Engineer: The starting design is a 94-residue minibinder against a glutathione transferase from Agaricales.

Target sequence: MRVVKGVIDQLNVKLDVYEGILGKQVYLAGSELTLADLYHIPFGTRLYRAGLGDLIDNRPNVAKWFNALLARPSWVAIKDGITSTA

Starting design: NLKKKKKRKKLRKEIERQANLLQIALLLIGPDSELGKLIQKEIDALDKFIASGLDVKYFKKAFKILKKIAKVDPDYKEVAKQFKKLLDDYEANN

The two are predicted to dock like this:
Amino acid sequence: MRVVKGVIDQLNVKLDVYEGILGKQVYLAGSELTLADLYHIPFGTRLYRAGLGDLIDNRPNVAKWFNALLARPSWVAIKDGITSTA
Amino acid sequence: NLKKKKKRKKLRKEIERQANLLQIALLLIGPDSELGKLIQKEIDALDKFIASGLDVKYFKKAFKILKKIAKVDPDYKEVAKQFKKLLDDYEANN
Repeated sequence: MRVVKGVIDQLNVKLDVYEGILGKQVYLAGSELTLADLYHIPFGTRLYRAGLGDLIDNRPNVAKWFNALLARPSWVAIKDGITSTA
Repeated sequence: NLKKKKKRKKLRKEIERQANLLQIALLLIGPDSELGKLIQKEIDALDKFIASGLDVKYFKKAFKILKKIAKVDPDYKEVAKQFKKLLDDYEANN
């Protein structure tokens, strides 16, 4: 679909920037977890549900960062009521 | 004071990042869906918060919309909780 392709192109550009940033620092805004990182959780879970998880998985620094966000106890507590994405 | 000014500058940047990410999410979700319409309203409220010079009434409006988003998509529930903590801190100091 044409809209999906445009979105994927924009995501590739943004995720390449993230890959560079996350190779230098733990979180997107620096050394501390902020709401900017947390806003990516529902976005990233939607990518996996849409079959677009490779956008994250193919970028080792992004994948490490995102999986660390998902491993947080406050997220794990919410996930108990949500079907796991595959 | 300088501490307060620095804290407000940091908050503005965080809100700008949130709005930018929501713009991308809107493209993925589709603007005509229930969730998409709520996300557009959230973006508008965050933009007004910034444009108003961080007027708390728009921060509160953004939180109310985020709660509605979390009802439609539970993946936003933690974000809503953390946003409320940010709002409460802002109200206590402003």

How does it sit?

Analyst: Mainly on its helices 1 and 4. From helix 1, Q18, L21 and L22 gather around target Y39, while I24, A25 and L28 reach toward target F43 and L47. Helix 4 lies across target L35, L38 and P42, and binder D73, D75 and E78 pair with target arginines. All structures and outcomes here are predictions, with no affinity measurements behind them. Each trial is compared with the reference, the best design so far.

Engineer: With V79W, does the binder become less sticky?

Analyst: Yes, it is predicted to be less sticky. Binder V79 nestles against target L38, Y39 and P42. The tryptophan variant has no reliable pose, which suggests the ring is too bulky for that space.

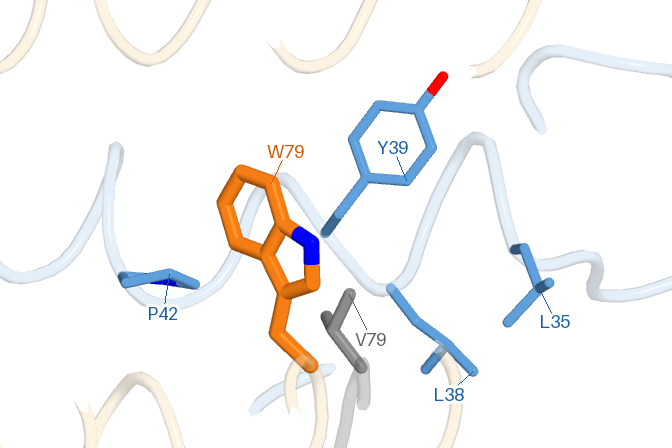
V79W near target L38, Y39 and P42, with the old side chain gray, the new one orange and target residues blue. These views use one predicted model apiece and draw its polar contacts as dashes; the discussion ignores those that don't recur across predictions.

Engineer: How does E78Q fare against the reference?

Analyst: Far worse, by prediction. Binder E78 forms a salt bridge with target R72, hydrogen-bonds to S74 and touches I78. Glutamine has nearly the same shape but no charge, and the variant cannot be placed confidently, so the charge probably matters.

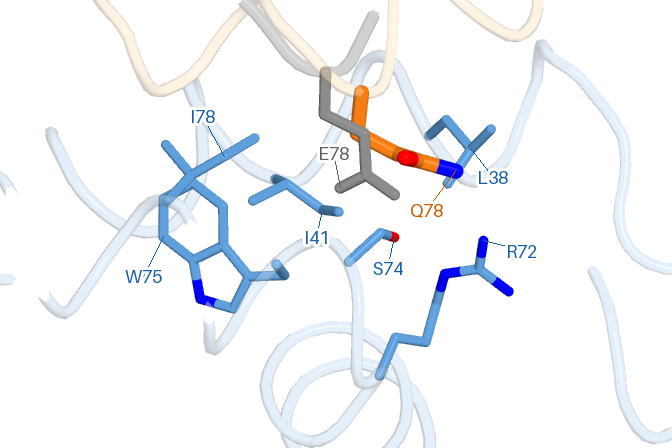
E78Q with target R72, S74 and I78.

Engineer: Say we put in Y76D. Gain, loss or no real change?

Analyst: A large predicted loss. The ring of binder Y76 rests on target P42, and with aspartate the pose becomes uncertain. A short, charged side chain is likely a poor cover for a nonpolar proline.

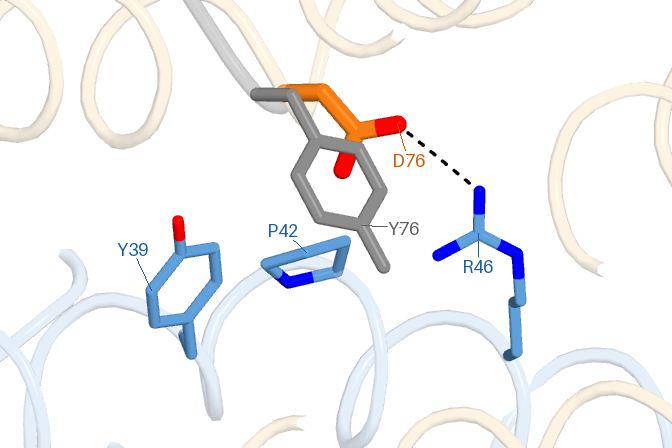
Y76D with target Y39, P42 and R46.

Engineer: Is P74L beneficial, detrimental or neutral?

Analyst: Neutral, as modelled. Binder P74 only grazes target I78 and I82, and leucine only grazes I78. The position seems too peripheral for this change to count, and proline stays.

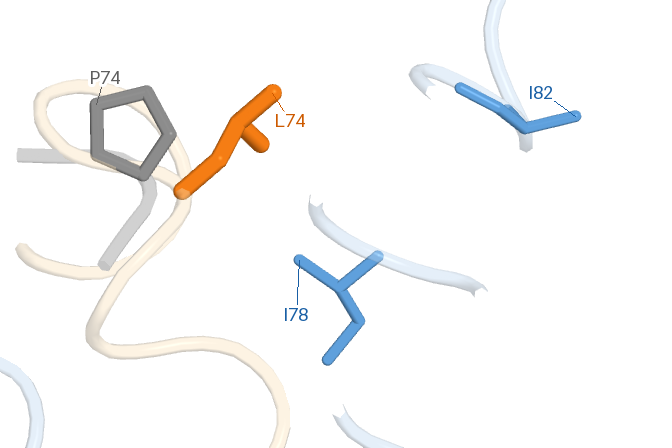
P74L beside target I78 and I82.

Engineer: Does E78R do anything to binding?

Analyst: Yes, it is predicted to weaken it greatly. No dependable pose emerges. Arginine replaces the acid that pairs with target R72 and would presumably repel it. Removing the charge and reversing it both point to a need for an acid here.

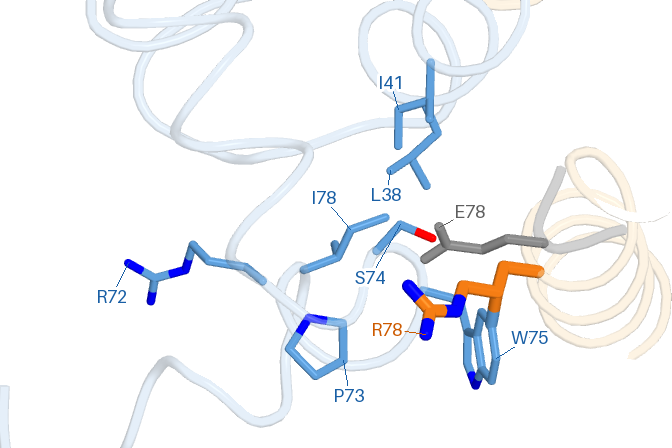
E78R with target R72, S74 and W75.

Engineer: Would L46K hold the target more firmly?

Analyst: Yes, far more firmly in the prediction. Binder L46, on helix 2, has no lasting target contact, whereas lysine reaches out to hydrogen-bond with target Y39. Binder L86 also picks up target L35, although Q18 gives up its own bond to Y39 and L28 leaves target R46. A long polar side chain seems to suit the tyrosine's hydroxyl. L46K enters the reference.

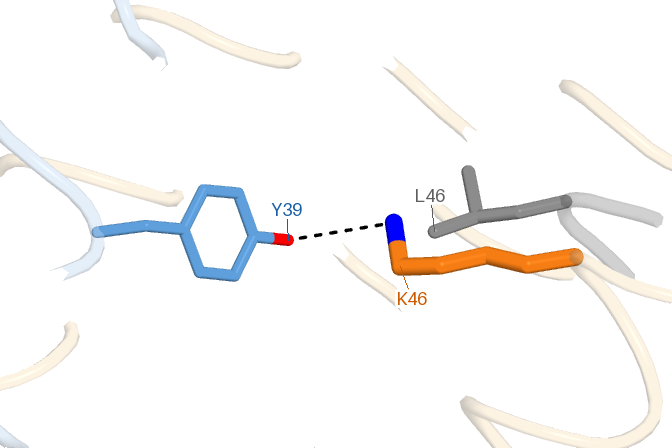
L46K and target Y39.

Engineer: Does V79I make the binder less sticky?

Analyst: Yes, less sticky is the prediction. Isoleucine touches the same target L38, Y39 and P42, but contacts shift elsewhere. Binder E14 loses a hydrogen bond to the backbone of target A36, A25 leaves F43, and L28 trades V7 for V3, while binder E78 gains target L38. Taken with the tryptophan result, this suggests little room beyond valine.

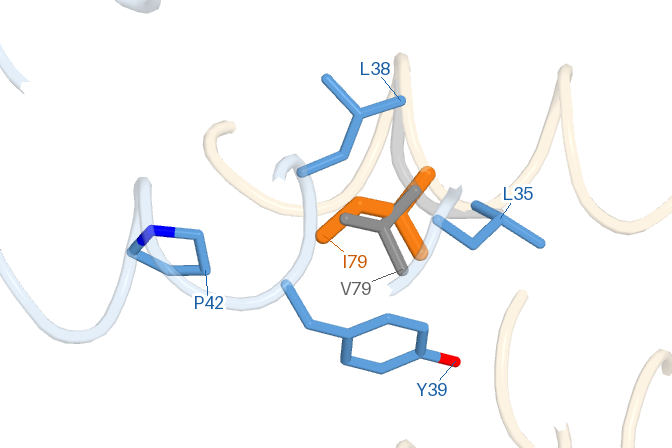
V79I among target L38, Y39 and P42.

Engineer: How does L21I compare?

Analyst: It is predicted to fare better. Binder residue 21 keeps target Y39 and H40 and exchanges F43 for A36. Binder E14 gains a bond to the backbone of target L35, and R17 and Q18 settle on A36 and L35, while A25 and L28 lose F43 and V7. Branching nearer the backbone may seat helix 1 better toward target L35 and A36. The substitution is kept.

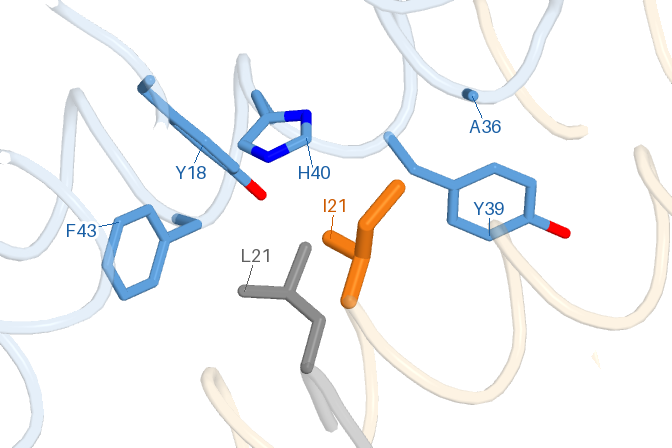
L21I with target A36, Y39, H40 and F43.

Engineer: Gain, loss or no real change for I29Q?

Analyst: A computed loss. Binder I29 lies against target R46, and glutamine hydrogen-bonds to it instead. Binder K77 also gains target I78. Arginine has a long nonpolar stem, and isoleucine's fit against that residue may be worth more than an exposed hydrogen bond.

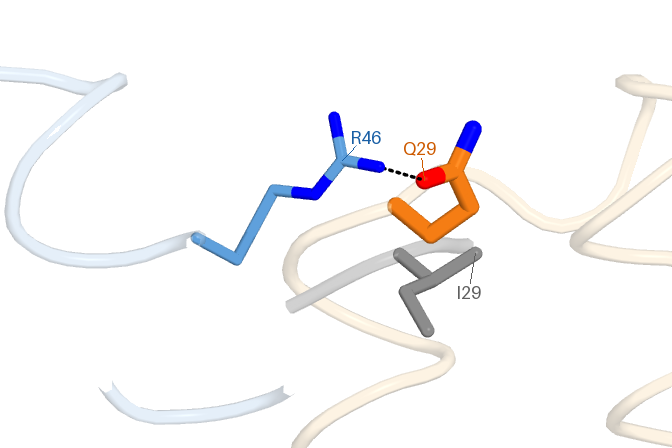
I29Q and target R46.

Engineer: Which label suits E42K?

Analyst: Strongly detrimental, as predicted. Binder E42 only brushes target Y39. Lysine forms a hydrogen bond to it, but binder E14 loses its backbone bonds to target L35 and A36 and its packing on L35. The new charge sits a helical turn from binder K46, so it may replace a helpful attraction with repulsion.

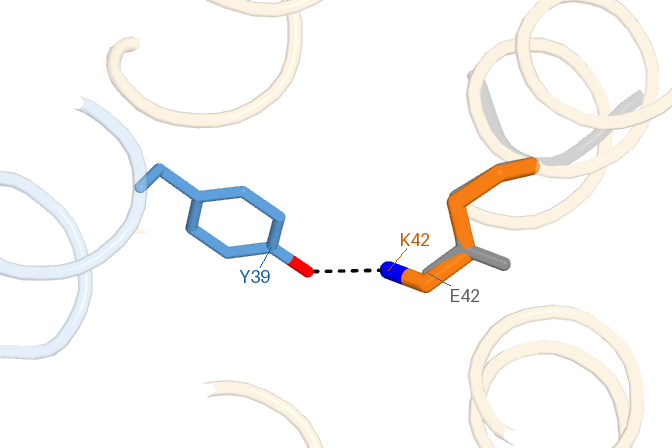
E42K and target Y39.

Engineer: Does D75W affect binding at all?

Analyst: Yes, it is expected to weaken it. Binder D75 has a salt bridge with target R49 and a hydrogen bond to T45, and packs against target P42 and W75. Tryptophan touches all of these plus target K79, but forms neither polar link. The added surface apparently cannot repay them.

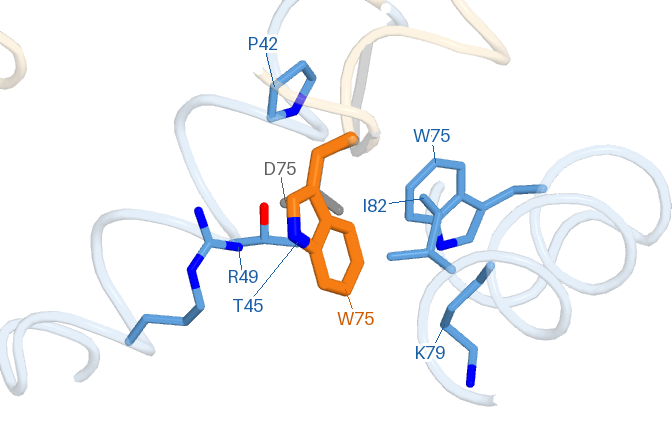
D75W with target P42, T45, R49, W75 and K79.

Engineer: Would E42G give a firmer hold?

Analyst: No, the predicted hold is far weaker, and the pose is no longer trustworthy. The light touch of binder E42 on target Y39 hardly explains that. Both glycine and lysine remove an acid that may steady binder K46, and glycine can also loosen a helix.

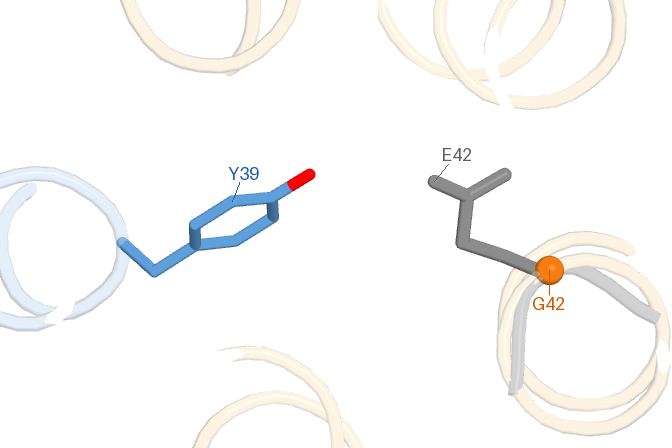
E42G, laid onto the earlier design's pose, with target Y39.

Engineer: Is the binder less sticky with L22K?

Analyst: Yes, according to the prediction. Leucine and lysine at binder position 22 both lie against target Y39, so the contacts alone don't explain it. Leucine's branched, nonpolar end probably covers the ring better than a flexible, charged chain.

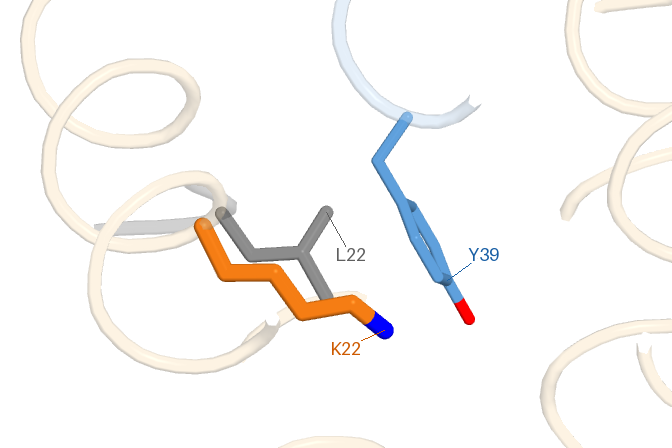
L22K against target Y39.

Engineer: And how does E14L fare?

Analyst: Worse, as computed. Binder E14 hydrogen-bonds to target T34 and to the backbone of L35 and A36. Leucine packs against L35 and A36 but makes none of those bonds. This is the start of a target helix, where free backbone NH groups typically favor an acceptor such as a carboxylate.

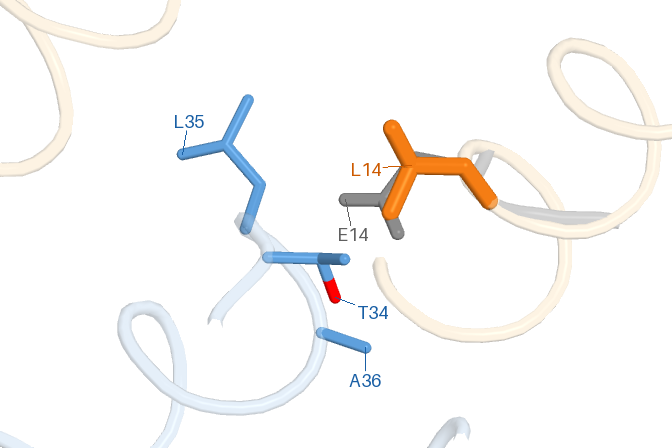
E14L with target T34, L35 and A36.

Engineer: Say we use E14D. Gain, loss or no real change?

Analyst: A predicted gain. Aspartate keeps the bonds to target T34 and the A36 backbone while letting go of L35. Binder K77 gains target I78, and I21 leaves A36. The contacts give no clear reason, but a shorter acid may cap the target helix with less flexibility to lose. E14D is carried forward.

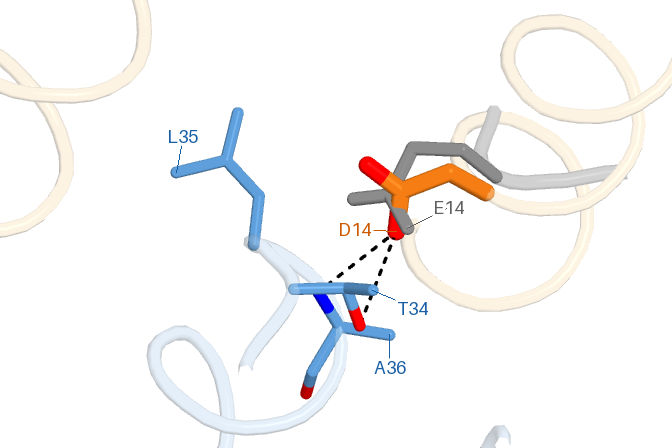
E14D with target T34, L35 and A36.

Engineer: What label does E78D get?

Analyst: Neutral, by prediction. Aspartate preserves the salt bridge with target R72, the bond to S74 and the packing on S74 and W75. It adds target I78, and binder Q82 bonds to S74, without a net benefit. Charge seems to matter more than length here, and the reference keeps glutamate.

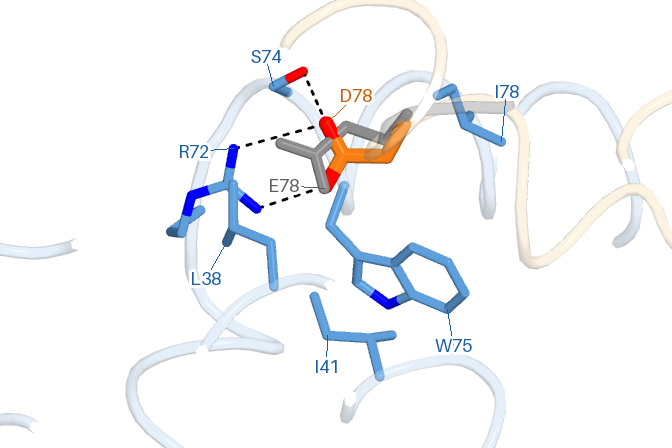
E78D with target R72, S74, W75 and I78.

Engineer: Does L22V change binding?

Analyst: Yes, modelled binding weakens. Valine still touches target Y39, and binder I21 regains A36, but binder L66 loses Y39 and D14 loses its bond to T34. Since lysine also falls short, both leucine's reach and its nonpolar shape probably count.

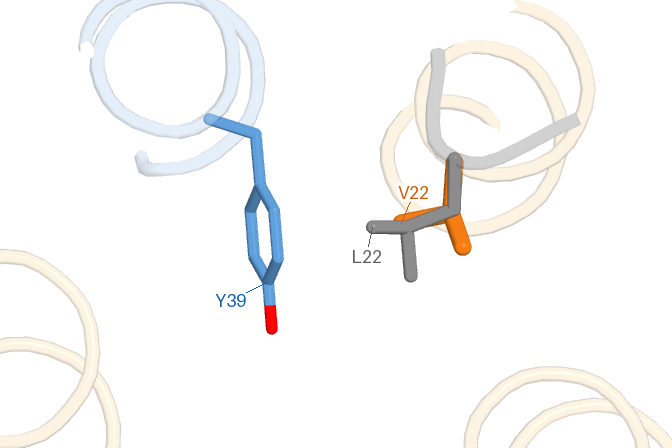
L22V against target Y39.

Engineer: Would I29L hold on more firmly?

Analyst: No, less firmly in the model. Leucine still meets target R46, yet here too binder D14 loses T34 and L66 loses Y39. Together with the glutamine result, this suggests that isoleucine's particular shape helps position helix 1.

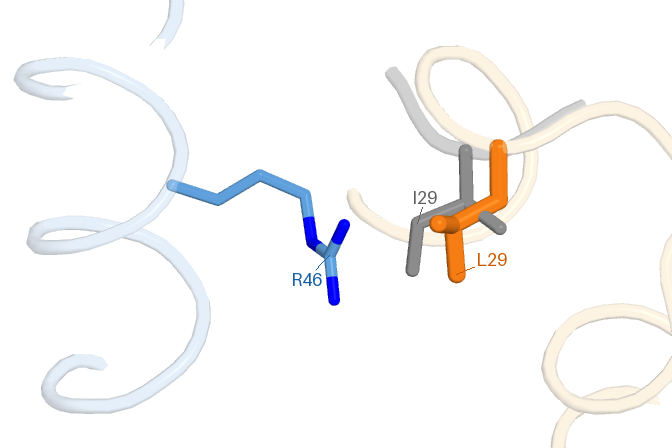
I29L and target R46.

Engineer: Which design comes out best overall?

Analyst: The one carrying L46K, L21I and E14D. It has a confidently modelled interface and is predicted to bind far better than the start.

Final design: NLKKKKKRKKLRKDIERQANILQIALLLIGPDSELGKLIQKEIDAKDKFIASGLDVKYFKKAFKILKKIAKVDPDYKEVAKQFKKLLDDYEANN

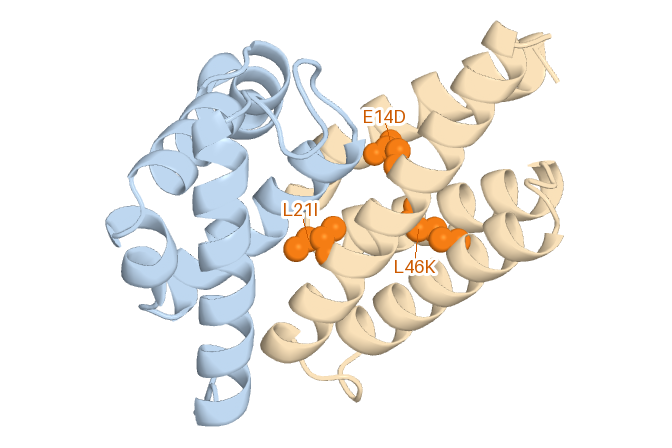
The whole final complex, with the target pale blue, the binder pale orange and the side chains that differ from the start as orange spheres.

Engineer: So what does this target want from a binder?

Analyst: The predictions favor surrounding target Y39 with well-fitted nonpolar side chains, namely binder I21, L22 and V79, and with polar partners, K46 and E42, which both hydrogen-bond to it in the final model. They also favor tyrosine at binder 76 over target P42 and isoleucine at 29 against target R46.

Acids carry the polar contacts: aspartate at binder 14 for target T34 and the A36 backbone, aspartate at 75 for target T45 and R49, and either acid at 78 for target R72 and S74.

The predictions argue against removing or reversing those charges or that of binder E42, enlarging V79, and putting polar side chains at 22, 29 or 76. Even similar nonpolar residues lose ground at 22, 29 and 79, and a new contact is no sure gain when it displaces a better one.